# Mutational analysis of a minibinder against the ribonuclease P protein

The target is the protein component of ribonuclease P, the enzyme that trims the 5′ ends of precursor tRNAs. Its site spans helices, strands and loops, mixing lysines and arginines with aromatic and aliphatic side chains.

Target sequence: MQFTESLKKNFQFRHVYQKGKSIANRHLVLYMVKNGTHDHNRLGISVSKKVGKSVVRSHVTRLIRESYRSMEEEVKSGYDFVVIARVSCAAASYHEVCRSLRHLFKKQQLLLSASERKDRQEKSEAGRKEEKEEGTQ

Starting binder, 63 residues with two helices at the interface: MISDKEEREIRQDFADAHDDALTMAEEFAEKNGIPTEDGREPVSRIVRRLFKRLFRLIDKLNQ

This is the structural model for those sequences.
Amino acid sequence: MQFTESLKKNFQFRHVYQKGKSIANRHLVLYMVKNGTHDHNRLGISVSKKVGKSVVRSHVTRLIRESYRSMEEEVKSGYDFVVIARVSCAAASYHEVCRSLRHLFKKQQLLLSASERKDRQEKSEAGRKEEKEEGTQ
Amino acid sequence: MISDKEEREIRQDFADAHDDALTMAEEFAEKNGIPTEDGREPVSRIVRRLFKRLFRLIDKLNQ
């Protein structure tokens, strides 16, 4: 992922749960909190033990991570997220998980418009050009 | 002090409890003709308040 780090440290999860807002639908719970940056996000994933054993939980984790990756360019920067997989994820397809995650992001106004995505992409490309020109000497 | 493994297990237990509470609220809403989204909303508020207090306690225990 290009704009998003994994949220892995216990204190990072604690901060999101202490300070964040939450929303839920059938498959997922989303916690979110601003992280004080303008240019990156963090994503943590927690899977209910009722989803299944380690292999099933790892599969569900991968579905959520790929769902986020598919929409990452649409997601606003500057947030730490925790996504909780509910027990219904055990039987959910990739498309169901992706639709569920997108629904929560949309409801929380975490998605950029098409024009906002285009503006961000243009700034990123301009930044890469400047760095490459300096690096070529 | 709570170990990294213990804290991960606690977080997983809380995720399970959150899911259980949501499931109970959804079942109640369905039985009573209430939209399931409306059933979830109060649960999410209550669980968030509990998580805030519990994870603040975990911070103190790790000081």

All structures and outcomes here are computed rather than measured. Each variant is compared with the baseline, the best design so far, and its mutations carry forward only if it improves on that design. Mutations are always in the binder, and target residues are labelled as such.

## 1. D19->L and F51->L

D19->L with F51->L is predicted to render the binder less potent at binding the target. L19 touches target I84 and R86 but loses aspartate's salt bridge to R86 and hydrogen bond to the target V87 backbone. L51 still meets target Y17 and Y31. Lost polar bonds or the lost ring could be responsible.

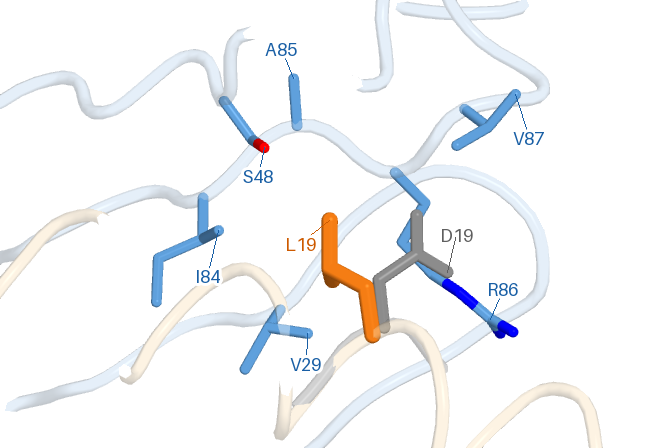
D19->L near target I84, R86 and V87, with the old side chain gray, the new one orange and target residues blue. Only one of the repeated predictions is pictured each time, with dashes for its possible hydrogen bonds; some don't hold up in repeat predictions, and the text doesn't count them.

## 2. L22->W and E26->Q

L22->W with E26->Q probably impairs binding, as modelled. Position 22 shifts from target A24 and R86 to target I23, A24 and V29, while neutral Q26 loses the salt bridge to target R86. Both loosen contact with that arginine, a plausible cost.

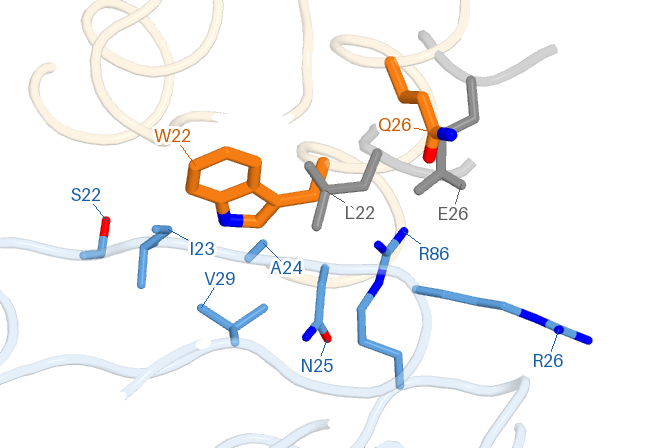
L22->W and E26->Q near target I23, A24, V29 and R86.

## 3. D20->T and L22->I

In the D20->T, L22->I variant, the binder's predicted hold on the target is weaker. A hydrogen bond replaces the salt bridge to target K50, and I22 keeps target R86 but leaves A24. Either change may contribute.

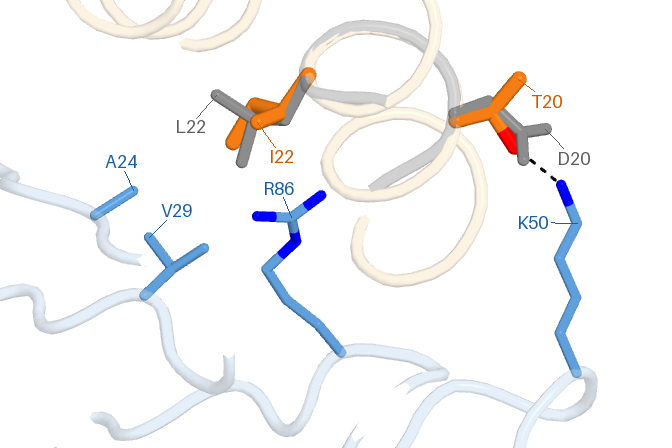
D20->T and L22->I near target A24, K50 and R86.

## 4. Q12->W and D59->N

Q12->W with D59->N is predicted to render binding far weaker. Q12 lies against target K49, and D59 forms a salt bridge with target R14 and a hydrogen bond with target Q18. The variant cannot be placed reliably, so added bulk and lost charge remain only possible causes.

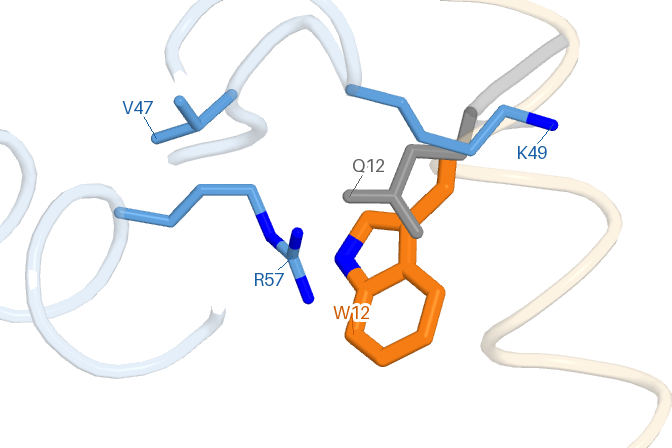
Q12->W near target V47, K49 and R57.

## 5. L22->F

L22->F probably impairs binding, according to the prediction. The ring keeps target A24 but trades target R86 for V29, and binder F51 loses target Y17 and Y31. A bulky aromatic may fit poorly here, consistent with variant 2.

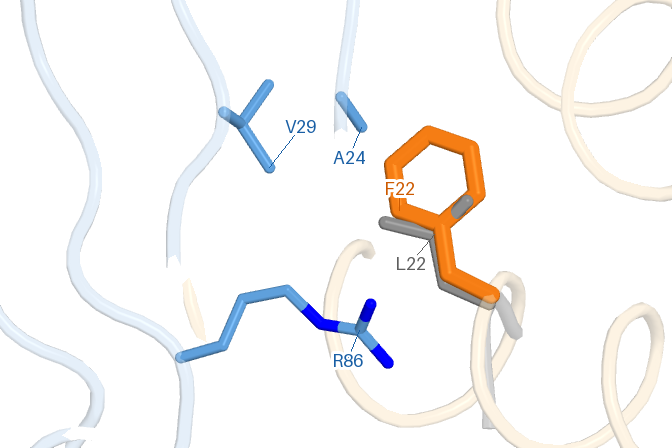
L22->F near target A24, V29 and R86.

## 6. H18->M and E27->R

In the H18->M, E27->R variant, the predicted hold is stronger. H18 rests on target V29, whereas M18 only grazes target V29 and Y31. Position 27 has no lasting contact in either form. Binder F14 gains target Y17 and Y31, but other contacts disappear, leaving no clear explanation. Both mutations enter the baseline.

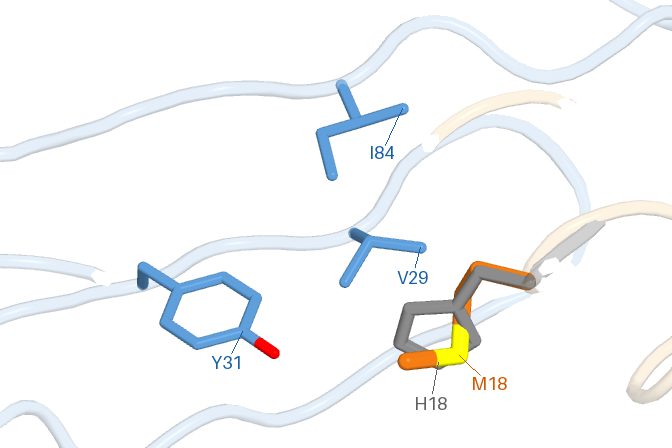
H18->M near target V29, Y31 and I84.

## 7. E37->D and S44->L

E37->D with S44->L is predicted to render the binder more potent. D37 preserves the salt bridge to target K107. Where serine has no stable contact, L44 sits against target strand residues I23 and A24. Burying this nonpolar patch plausibly helps, although the two effects are not separated. Both mutations carry forward.

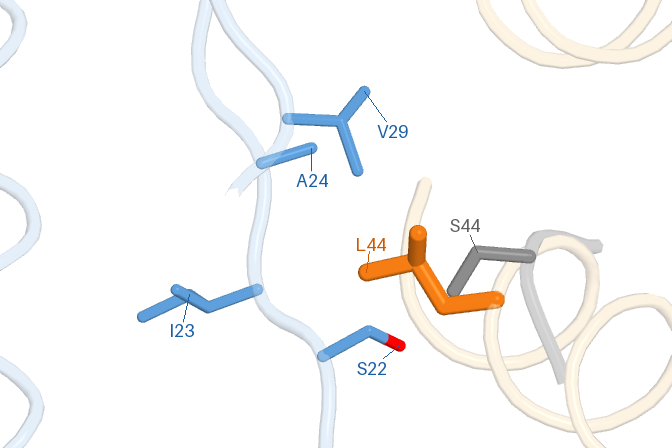
S44->L near target S22, I23 and A24.

## 8. R11->M and R48->H

R11->M with R48->H probably impairs modelled binding. M11 touches target R14 and Y17 but gives up target F13 and a hydrogen bond to target N10. H48 exchanges contacts with target K21, S22 and Y31 for a hydrogen bond to the target Y17 backbone. Either arginine could matter.

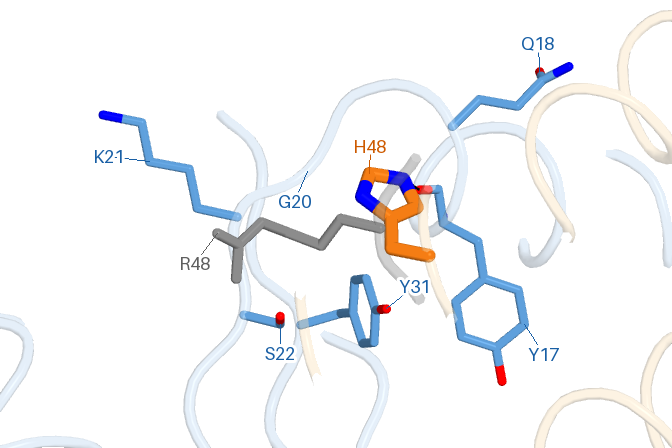
R48->H near target Y17, K21, S22 and Y31.

## 9. E26->I and F55->E

In the E26->I, F55->E variant, the computed hold is far weaker. I26 cannot keep the salt bridge to target R86, and E55 only brushes target R14, Y17 and Q18, which phenylalanine covers. Losing a charge pair and aromatic packing together may explain the large drop.

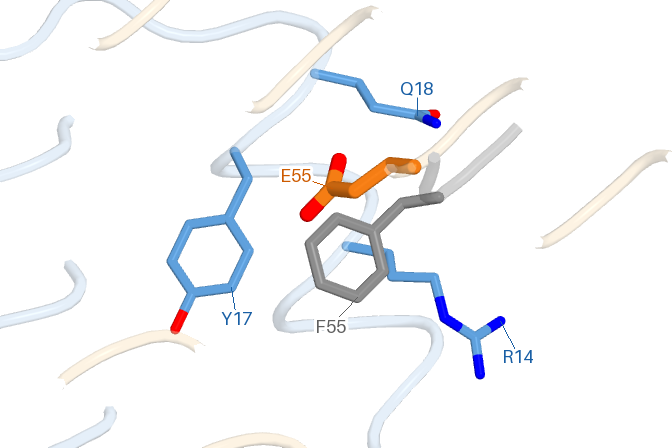
F55->E near target R14, Y17 and Q18.

## 10. R40->K and K52->E

R40->K with K52->E is predicted to render the binder far less potent. K40 retains target A24 and N25 without arginine's close approach to the like-charged target R86. E52 loses target Q18, and binder R11 loses target Y17. These changes do not readily explain so large an effect.

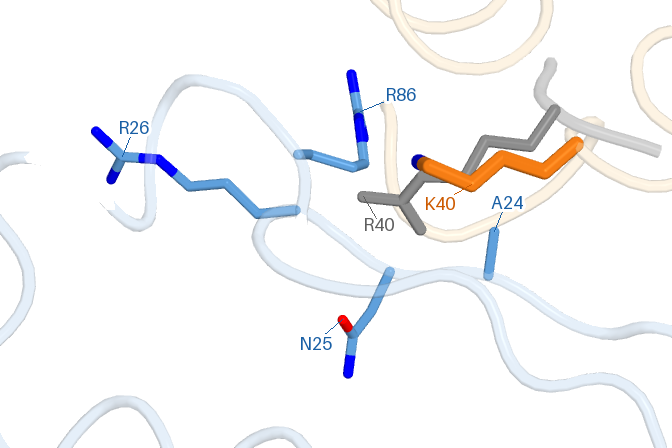
R40->K near target A24, N25 and R86.

## 11. R11->M

R11->M alone is expected to impair binding severely. Methionine again meets target R14 and Y17 while losing target F13 and the hydrogen bond to target N10, which binder D4 also releases. Arginine's long chain and polar tip appear to suit this mixed aromatic and polar surface.

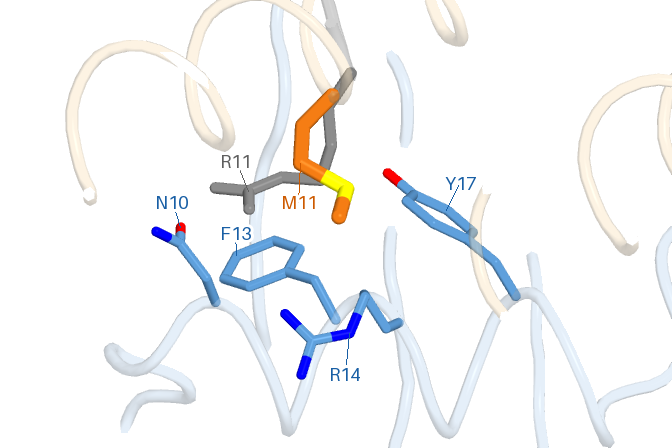
R11->M near target N10, F13, R14 and Y17.

## 12. D16->Q and F51->I

In the D16->Q, F51->I variant, the predicted hold is far weaker. Q16 trades hydrogen bonds with target S48 and the K49 backbone for contact with target K50. I51 keeps target Y17 but swaps Y31 for Q18. Binder E7 also loses its salt bridge to target R14. Neither mutation is isolated.

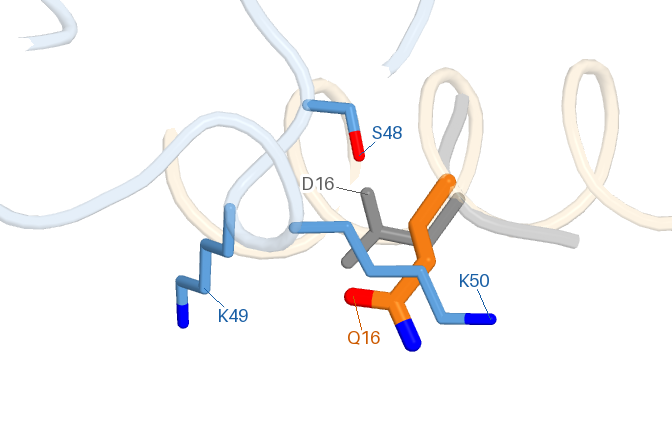
D16->Q near target S48, K49 and K50.

## 13. R48->H

R48->H alone renders the binder neither more nor less potent in the prediction. Histidine keeps target Y31 but loses target K21 and the hydrogen bonds to target S22. These contacts seem dispensable, pointing to R11->M as the liability in variant 8. The baseline retains R48.

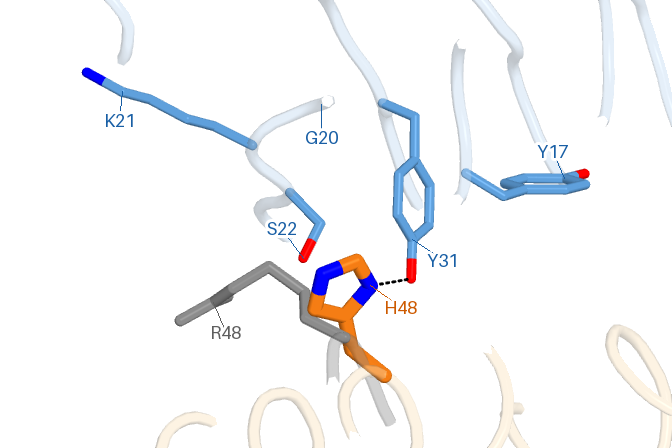
R48->H near target K21, S22 and Y31.

## 14. D16->G

D16->G probably improves binding, as modelled. Glycine gives up the hydrogen bonds to target S48 and K49 and only skims that loop, while binder M18 gains target I84. Stripping water from aspartate may cost more than its bonds repay, or a smaller residue may let the helix settle better. G16 joins the baseline.

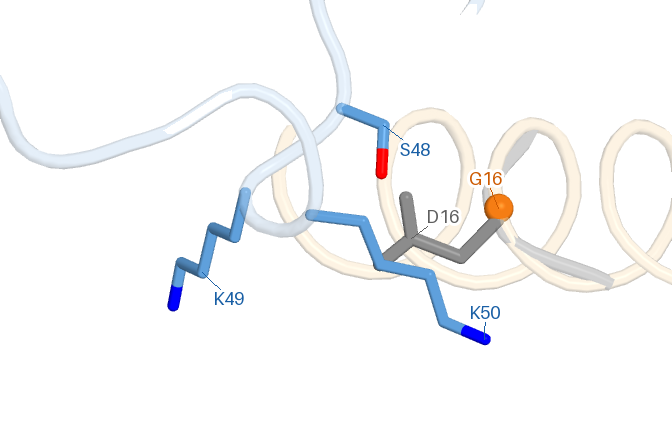
D16->G near target S48, K49 and K50.

## 15. V47->M and F55->Q

In the V47->M, F55->Q variant, the computed hold is weaker. Position 47 loses a marginal contact with target Y31. Q55 keeps target R14 but leaves Y17 and Q18, suggesting that a polar chain replaces the ring poorly, though M47 may contribute.

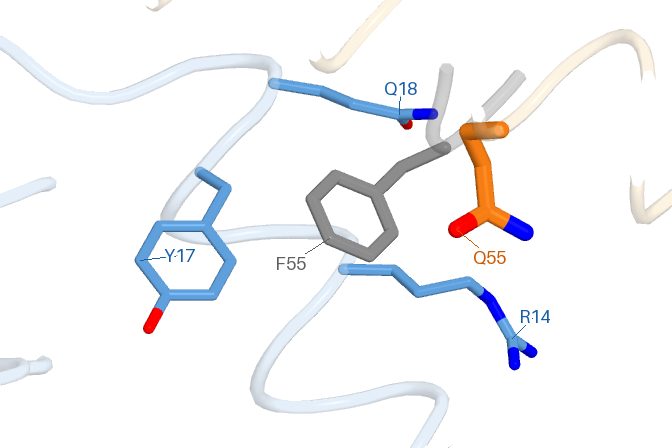
F55->Q near target R14, Y17 and Q18.

## 16. D37->E and V47->F

D37->E with V47->F leaves predicted potency about the same, and neither is kept. Either acid pairs with target K107, and either residue at 47 only grazes target Y31. This hints, without proof, that S44->L drives the gain in variant 7.

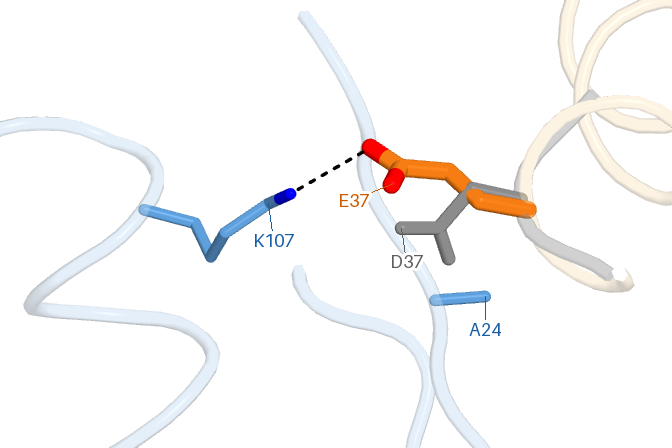
D37->E near target A24 and K107.

## 17. L22->V and F55->R

L22->V with F55->R is expected to impair binding severely. V22 keeps target R86 and adds A24. R55 loses target Y17 and Q18 and places a positive charge beside target R14. Repulsion and lost ring packing are plausible causes, though valine's share is unknown.

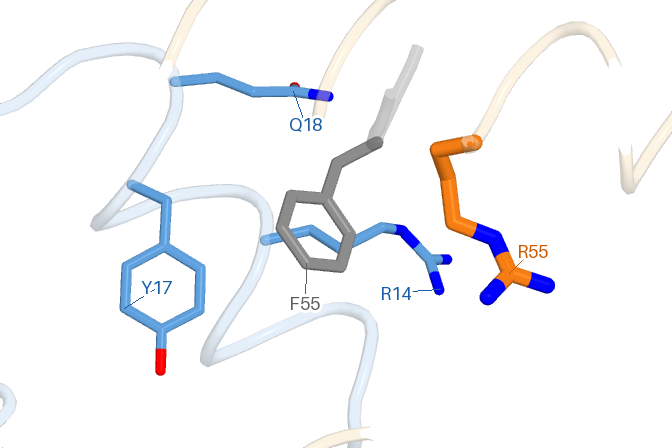
F55->R near target R14, Y17 and Q18.

## 18. E7->T

In the E7->T variant, the predicted hold is far weaker. Short, neutral threonine still touches target N10 but loses the packing and salt bridge with target R14. Binder D4 and R11 also lose their hydrogen bonds to target N10, suggesting that glutamate anchors this end of the helix.

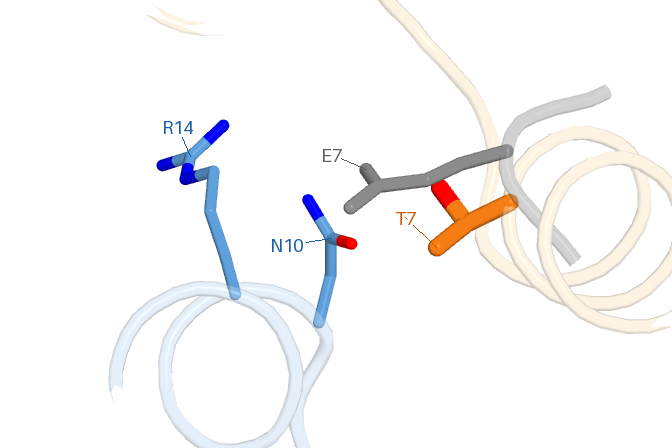
E7->T near target N10 and R14.

## 19. D4->S and D19->I

D4->S with D19->I is predicted to render the binder less potent. S4 now bonds to target N10 through its backbone. I19 still touches target R86 but loses the salt bridge and the hydrogen bond to target V87. As in variant 1, aspartate seems preferable, though neither variant isolates it.

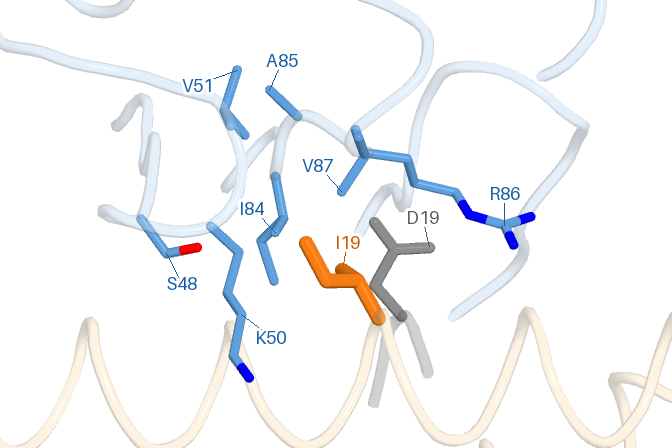
D19->I near target I84, R86 and V87.

## Final design

The best design carries D16->G, H18->M, E27->R, E37->D and S44->L. It is predicted to bind far better than the starting design, with a confidently modelled interface.

Final sequence: MISDKEEREIRQDFAGAMDDALTMAERFAEKNGIPTDDGREPVLRIVRRLFKRLFRLIDKLNQ

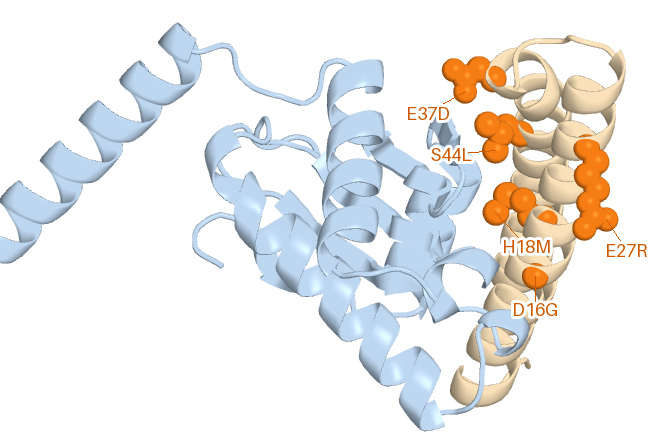
The final complex, with the target pale blue, the binder pale orange and side chains that differ from the start as orange spheres.

## What the target wants from a binder

The predictions favor acids facing the target's basic residues, combined with nonpolar packing. Single mutations give the clearest support for E7 against target R14, R11 against target N10, F13 and Y17, leucine over phenylalanine at 22, and glycine over aspartate at 16.

Paired mutations suggest keeping D19 and E26 at target R86, D20 at target K50, and D59 at target R14, while either acid serves at 37. They also favor aromatic F51 and F55 around target Y17, leucine at 44 on target I23 and A24, and the M18 and R27 pair. Positions 47 and 48 appear more tolerant.

The predictions disfavor replacing E7 or R11 with the neutral residues tried, putting a polar or charged residue at 55, making 19 hydrophobic, and combining K40 with E52.